The target is thioredoxin from Cytophagales.

Target sequence: MPSEKNEGTSEVPAGMSQDEFQKLIASTQPVLIDFFAPWCAPCKQMAPTLEKLTKEYAGKATIKTINYDDNKALARSLQVDEIPVFLLYKNGMLLWRGMGLMPEKEFREVIDGAL

Starting binder sequence: EEEEELERELVEEMRRIAEAKDLRFSVSDRRRRRRRSGAEYRYITFYLERPDGEPYFQIFVATRVDNSRRERIRYRKALLDALSFVKLIAEMLD

Predicted complex (target, then binder):
Amino acid sequence: MPSEKNEGTSEVPAGMSQDEFQKLIASTQPVLIDFFAPWCAPCKQMAPTLEKLTKEYAGKATIKTINYDDNKALARSLQVDEIPVFLLYKNGMLLWRGMGLMPEKEFREVIDGAL
Amino acid sequence: EEEEELERELVEEMRRIAEAKDLRFSVSDRRRRRRRSGAEYRYITFYLERPDGEPYFQIFVATRVDNSRRERIRYRKALLDALSFVKLIAEMLD
Repeated sequence: MPSEKNEGTSEVPAGMSQDEFQKLIASTQPVLIDFFAPWCAPCKQMAPTLEKLTKEYAGKATIKTINYDDNKALARSLQVDEIPVFLLYKNGMLLWRGMGLMPEKEFREVIDGAL
Repeated sequence: EEEEELERELVEEMRRIAEAKDLRFSVSDRRRRRRRSGAEYRYITFYLERPDGEPYFQIFVATRVDNSRRERIRYRKALLDALSFVKLIAEMLD
């Protein structure tokens, strides 16, 4: 029986497939993965910073926010058991993993170091 | 104390796993106090490097330094997560 999660609208986004994830992280530019959920207070606290950095790094790096509750299989495969967790990829290679309330300076340093 | 001892044990295990795969392992441990709240934060980076010094992987943990049970539990979980992830990436080298 097909899942309601496969309806393909903004209200019920299916989780990102492994193929979609692999294509995303294969970028030759840095990709910062941000696992987010609305119930996560530290995630919401960092959201303005991540929004600012997304604009600042446009064309040089991608910041991709992934809904944790909609992507539990992907999260499990990356050993994301609690949020916030951040992963930095480049050319399909995981370079950095961060956990906790991240200072803006650390995001900048890790992205800049991968440019 | 007991939490400090556990921290050392987990970090040493990470080092053993990394070095067994011919990776260099080092730790950066920094503390910062926020001026307005007085809250102290601890920023820990575990560096895994290839033998030639080229970066391979880094794990960053940010935690609040206080005696609250909640923050101690979060920190312990973060260290266990870091250890589990070192084991995972070491297995990927096989």

Every structure and binding outcome here comes from computation rather than experiment.

Is V61N, in the binder's third strand, a favourable change for binding?

Result: No, it is predicted to be unfavourable. V61 only grazes the target's M99, yet with asparagine the binder cannot be placed reliably. So light a contact does not explain the loss.

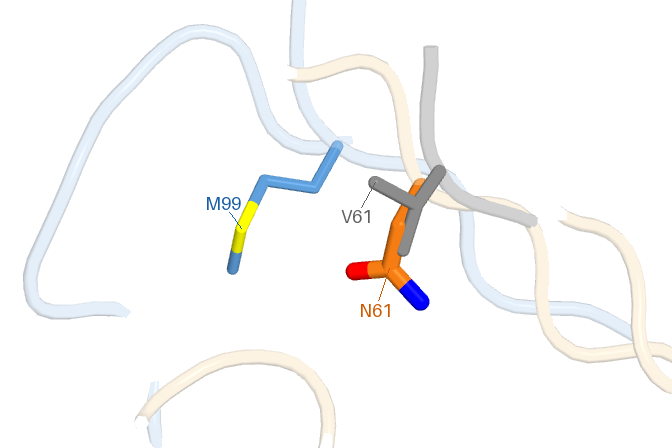
V61N beside the target's M99, with the old side chain gray, the new one orange and target residues blue. Only one of the repeated predictions is pictured each time, with dashes for its possible hydrogen bonds; the discussion ignores those that don't recur across predictions.

Does the F60Y+K77H variant bind less well than the best design so far, still the starting sequence?

Result: Yes, far less well in the prediction. F60, in strand 3, lies against the target's W96, M102, P103 and E106, with backbone hydrogen bonds to R97 and M99. K77, in helix 2, touches the target's E82. The variant has no dependable binding mode, and either mutation could be responsible.

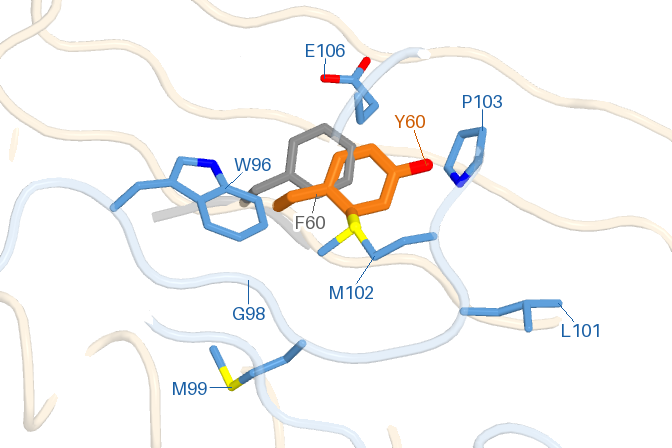
F60Y among the target's W96, M102, P103 and E106.

How does Q58A+D81R alter the interaction?

Result: The predicted interaction is greatly diminished. Q58 pairs its backbone with the target's L95 and R97, while the binder's D81, in helix 2, forms a salt bridge with R97 and touches M99. The variant's placement is uncertain. Arginine facing arginine could repel, though Q58A may contribute too.

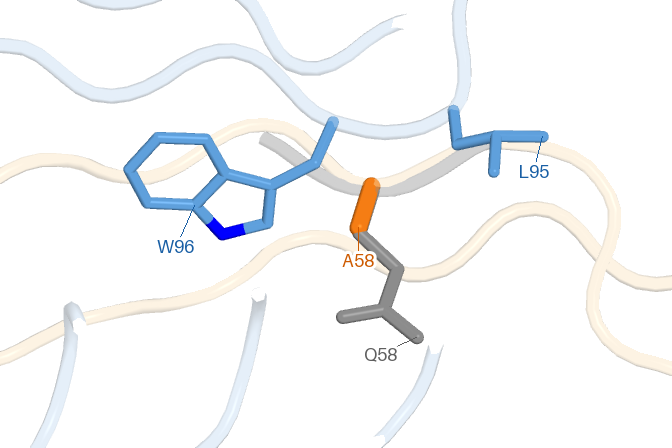
Q58A near the target's L95 and W96, with the variant laid onto the earlier design's pose.

Can F60S out-bind the best design so far?

Result: Yes, by a large predicted margin. Serine gives up the ring's contact with P103 but keeps the backbone pairing, still touches W96 and M102, and gains hydrogen bonds to W96 and E106. The binder's Q58 now reaches W96 too. A small polar side chain probably lets the strands sit snugly while satisfying the target's polar groups. F60S is carried forward.

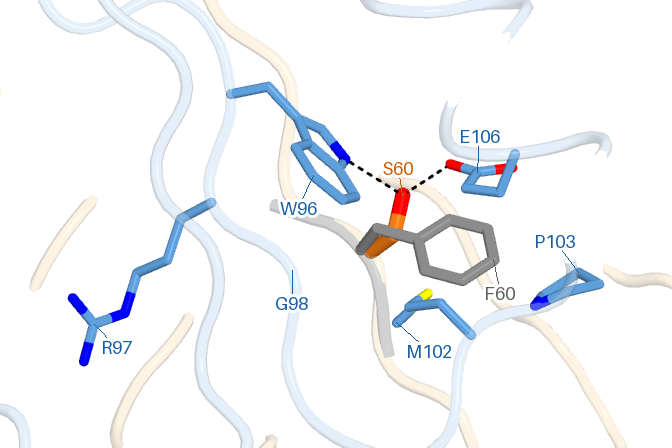
F60S with the target's W96, M102, P103 and E106.

Is R34V+I59Q favourable for binding?

Result: No, it is modelled as unfavourable. In strand 1, valine loses R34's contact with the target's L101. In strand 3, I59 brushes W96, R97 and M99, whereas glutamine hydrogen-bonds to R97. Meanwhile, the binder's D81 leaves M99 and approaches the target's own D81, a like charge. These costs may outweigh the new bond.

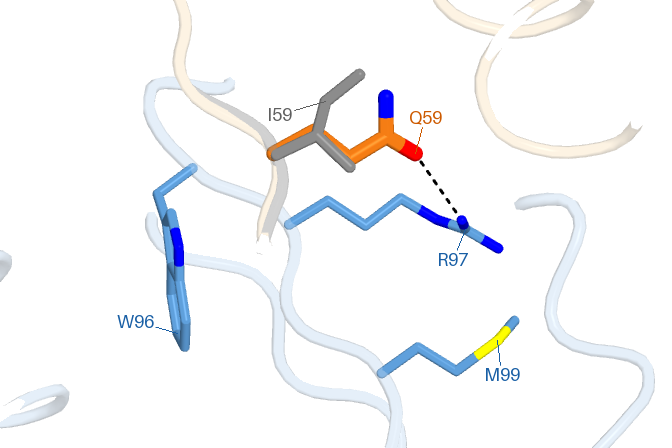
I59Q beside the target's W96, R97 and M99.

Does D81E+F85D bind less well than the best design so far?

Result: No, it is expected to bind about as well. Glutamate keeps the R97 salt bridge and M99 contact, and also reaches the target's Q79 and D81 backbone. Further along helix 2, F85 rests against Q79, L94 and R97; aspartate loses Q79 but forms its own salt bridge with R97. Added charge pairing may offset the lost ring. Neither mutation is kept.

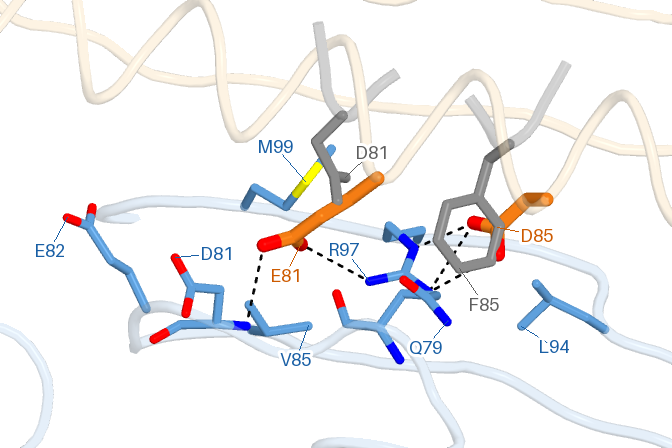
D81E and F85D around the target's Q79, D81, L94, R97 and M99.

What does D22G+Q58Y do to the interaction?

Result: It leaves predicted binding essentially unaltered, and neither mutation is kept. Binder position 22 is in a loop, without lasting target contact before or after. Y58 reproduces glutamine's backbone bonds to L95 and R97 and its contact with W96, suggesting that the backbone matters most here.

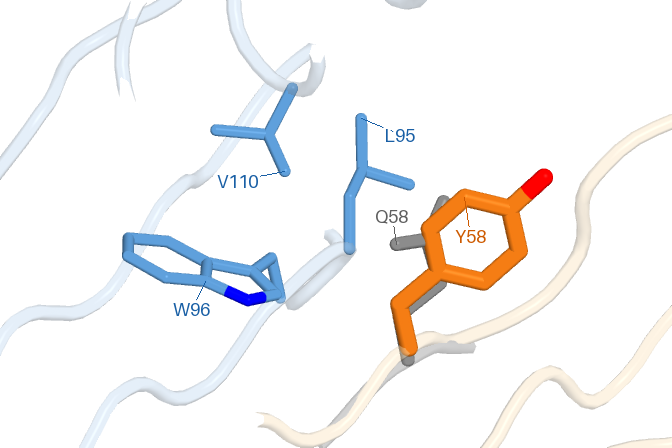
Q58Y near the target's L95, W96 and V110.

Can F57Y out-bind the best design so far?

Result: No, it is predicted to fall far short. F57, in strand 3, lies across the target's L94, L95 and W96, but tyrosine retains only L94. The salt bridge from binder K77 to target E82 also disappears. The added hydroxyl probably fits poorly against this hydrophobic patch and displaces the ring.

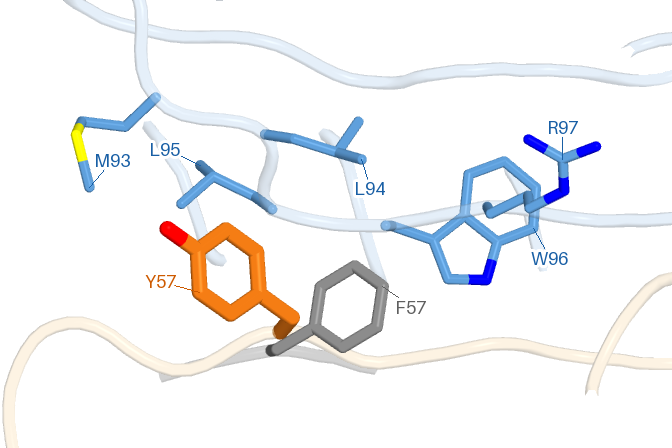
F57Y beside the target's L94, L95 and W96.

Is A62F+R74M a favourable change?

Result: No, the prediction is strongly unfavourable. A62, in strand 3, bonds to the target's M99 backbone and nestles against G100. Phenylalanine keeps the bond but contacts L101, M102 and P103 instead, while the binder's S60 loses M102. In helix 2, R74 skims E82 and G100, and methionine only E82. The ring may crowd the target's loop, though its effect is not isolated.

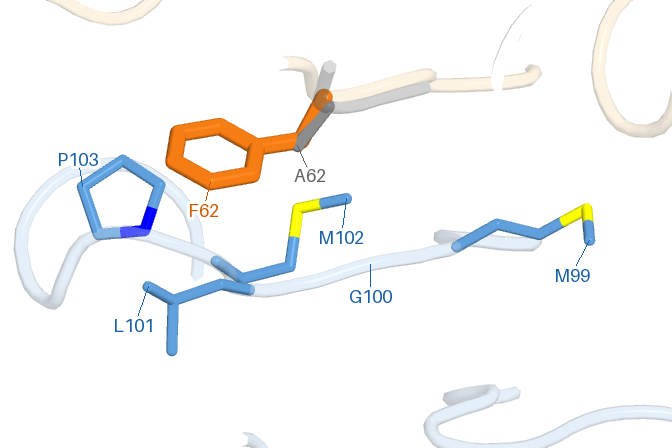
A62F against the target's M99 to P103.

Does R36Q+A62S bind less well than the best design so far?

Result: No, it is predicted to bind better. In a binder loop, R36 has no persistent contact, while glutamine lightly meets the target's Q45. S62 retains the M99 backbone bond and trades the G100 contact for a hydrogen bond to L101's backbone. Serine seems to offer a polar partner with little bulk, but the credit cannot be divided. Both mutations are carried forward.

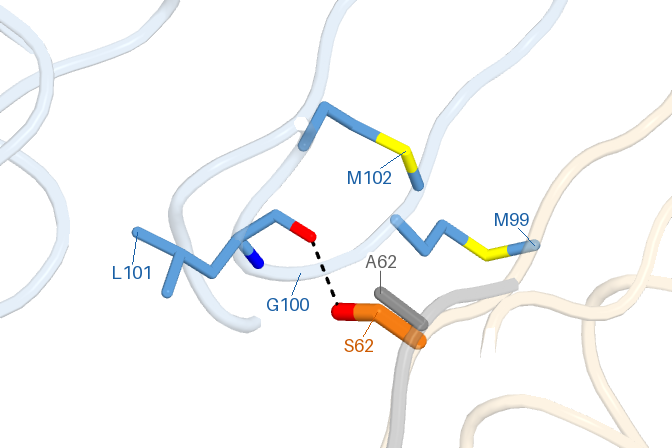
A62S beside the target's M99, G100, L101 and M102.

How does R32W+R34W alter the interaction?

Result: Modelled binding is about the same, so neither is kept. In strand 1, R32 sits near the target's like-charged K105, and R34 touches L101. W32 instead meets L101, M102 and P103, while W34 spans Q45, M46 and L101. The contacts do not explain why this broader coverage brings no gain.

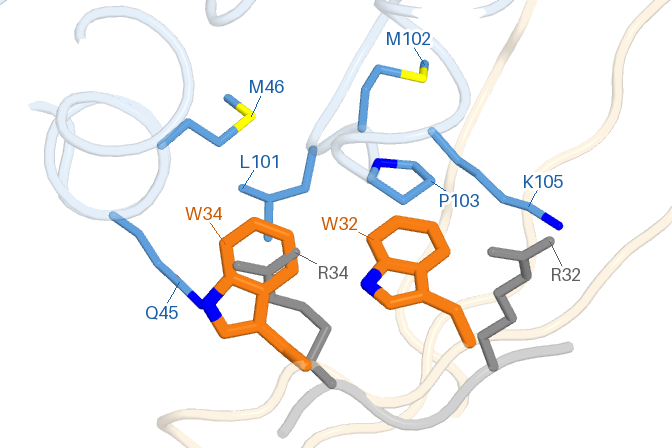
R32W and R34W near the target's Q45, M46, L101, M102, P103 and K105.

Can D81W out-bind the best design so far?

Result: No, it falls short in the prediction. Tryptophan touches the target's Q79, R97 and M99 and hydrogen-bonds to Q79, but the R97 salt bridge is gone and the binder's F85 loses Q79. Since aspartate and glutamate both keep that bridge, negative charge looks more useful here than bulk.

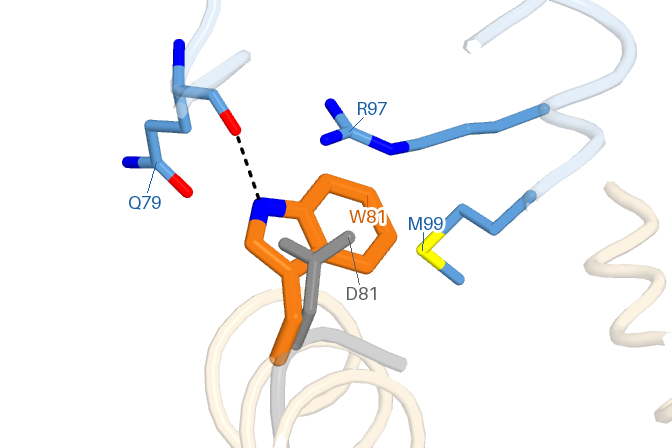
D81W with the target's Q79, R97 and M99.

Is R34F favourable for binding?

Result: It is predicted to be neutral, and is not kept. Phenylalanine leans on the target's L101 as arginine does, and the binder's R32 picks up P103. Apparently a ring serves this contact no better than arginine's long chain.

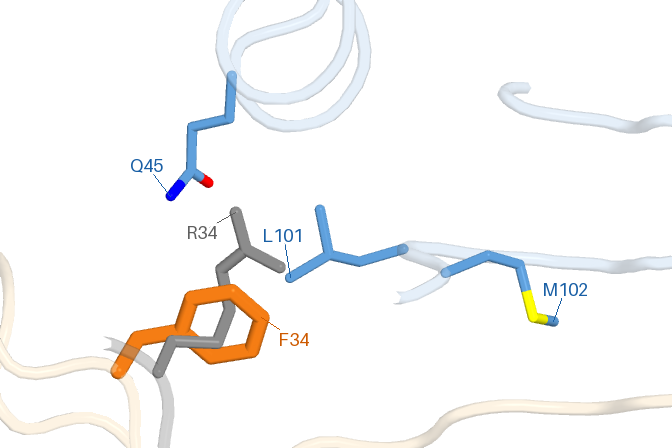
R34F near the target's Q45, L101 and M102.

Does L88F bind less well than the best design so far?

Result: Yes, it is expected to bind less well. L88, in helix 2, only just reaches the target's Q79, and phenylalanine makes fuller contact. A large ring may suit this polar neighbour poorly, but the contacts give no clear reason.

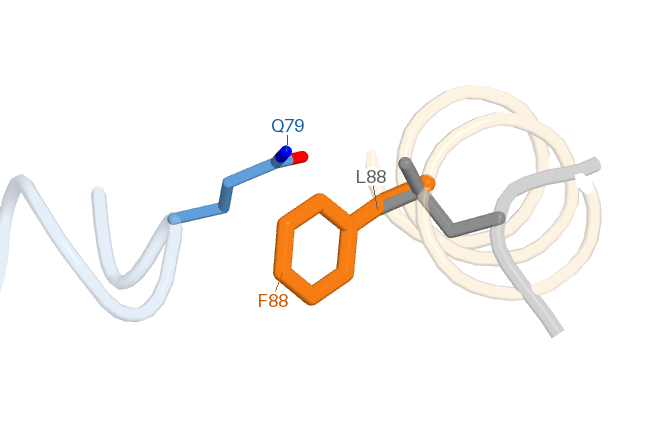
L88F beside the target's Q79.

What does Q36Y+S62L do to the interaction?

Result: The computed interaction is sharply diminished. Tyrosine loses the light contact with the target's Q45. Leucine keeps the M99 backbone bond but replaces serine's hydrogen bond with nonpolar contacts to L101 and M102, and the binder's R34 loses L101. Together with the A62F variant, this suggests little room at position 62, although both involve another mutation.

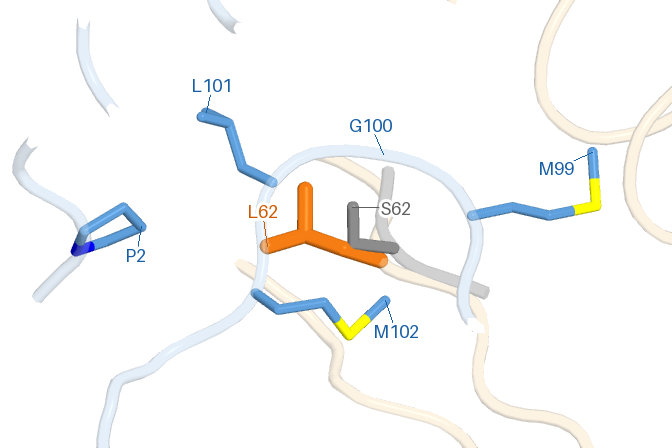
S62L against the target's M99, G100, L101 and M102.

Can R34D+I59V out-bind the best design so far?

Result: Yes, it is predicted to do so. D34 preserves the contact with the target's L101 and adds a hydrogen bond to Q45. V59 settles against R97, which isoleucine only brushes. The binder's Q36 also engages Q45 more fully, and A78 meets M99. Shorter side chains may allow a closer fit, though neither mutation is tested alone. Both are carried forward.

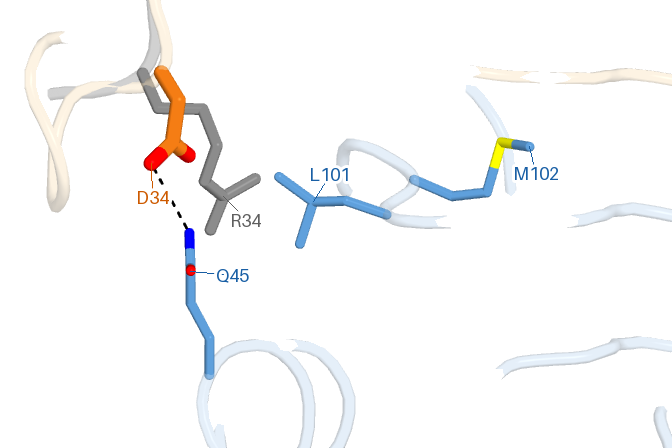
R34D with the target's Q45, L101 and M102.

Is V59D a favourable change?

Result: No, it is predicted to be strongly unfavourable. Aspartate keeps valine's contact with the target's R97 and forms a salt bridge to it, while the binder's K77 gains one with the target's D81. Shielding a charge from water here may cost more than these pairings return. Polar glutamine at 59 also appears in a losing variant.

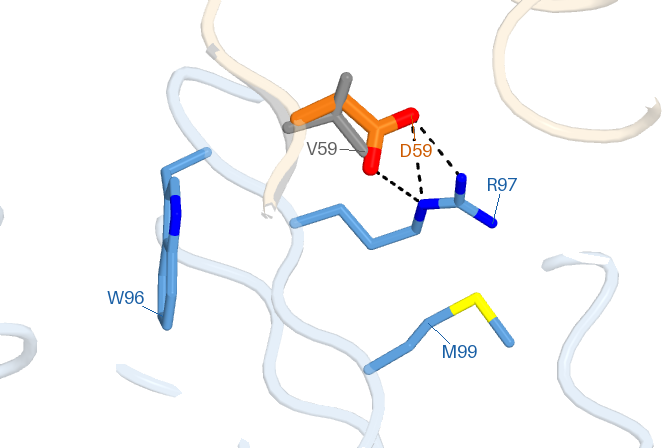
V59D beside the target's W96, R97 and M99.

The best design overall carries R34D+Q36 changes alongside those in strand 3: in full, R34D+R36Q+I59V+F60S+A62S. It is predicted to bind far better than the start, with a confidently modelled interface.

Final binder sequence: EEEEELERELVEEMRRIAEAKDLRFSVSDRRRRDRQSGAEYRYITFYLERPDGEPYFQVSVSTRVDNSRRERIRYRKALLDALSFVKLIAEMLD

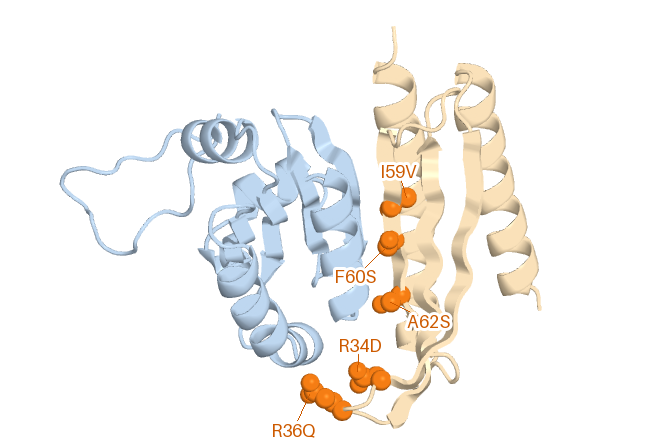
The final complex, with the target pale blue, the binder pale orange and side chains that differ from the start as orange spheres.

The predictions favor a binder strand that pairs with the target's L95, R97 and M99 backbone through binder positions 58, 60 and 62. Along it, they prefer phenylalanine at 57 against L94 to W96, a compact nonpolar residue at 59, and serine at 60 to hydrogen-bond with W96 and E106. Position 62 appears to need a small residue, with serine able to bond to L101's backbone. In helix 2, an acid at 81 suits the target's R97. Aspartate at 34 and glutamine at 36 provide partners for Q45, though each arrives with another mutation.

The predictions argue against tyrosine at 57, aspartate at 59, asparagine at 61, tryptophan at 81, phenylalanine at 88 and, less directly, bulk at 62. In these models, small, well-matched side chains gain more than large ones that merely touch more of the target.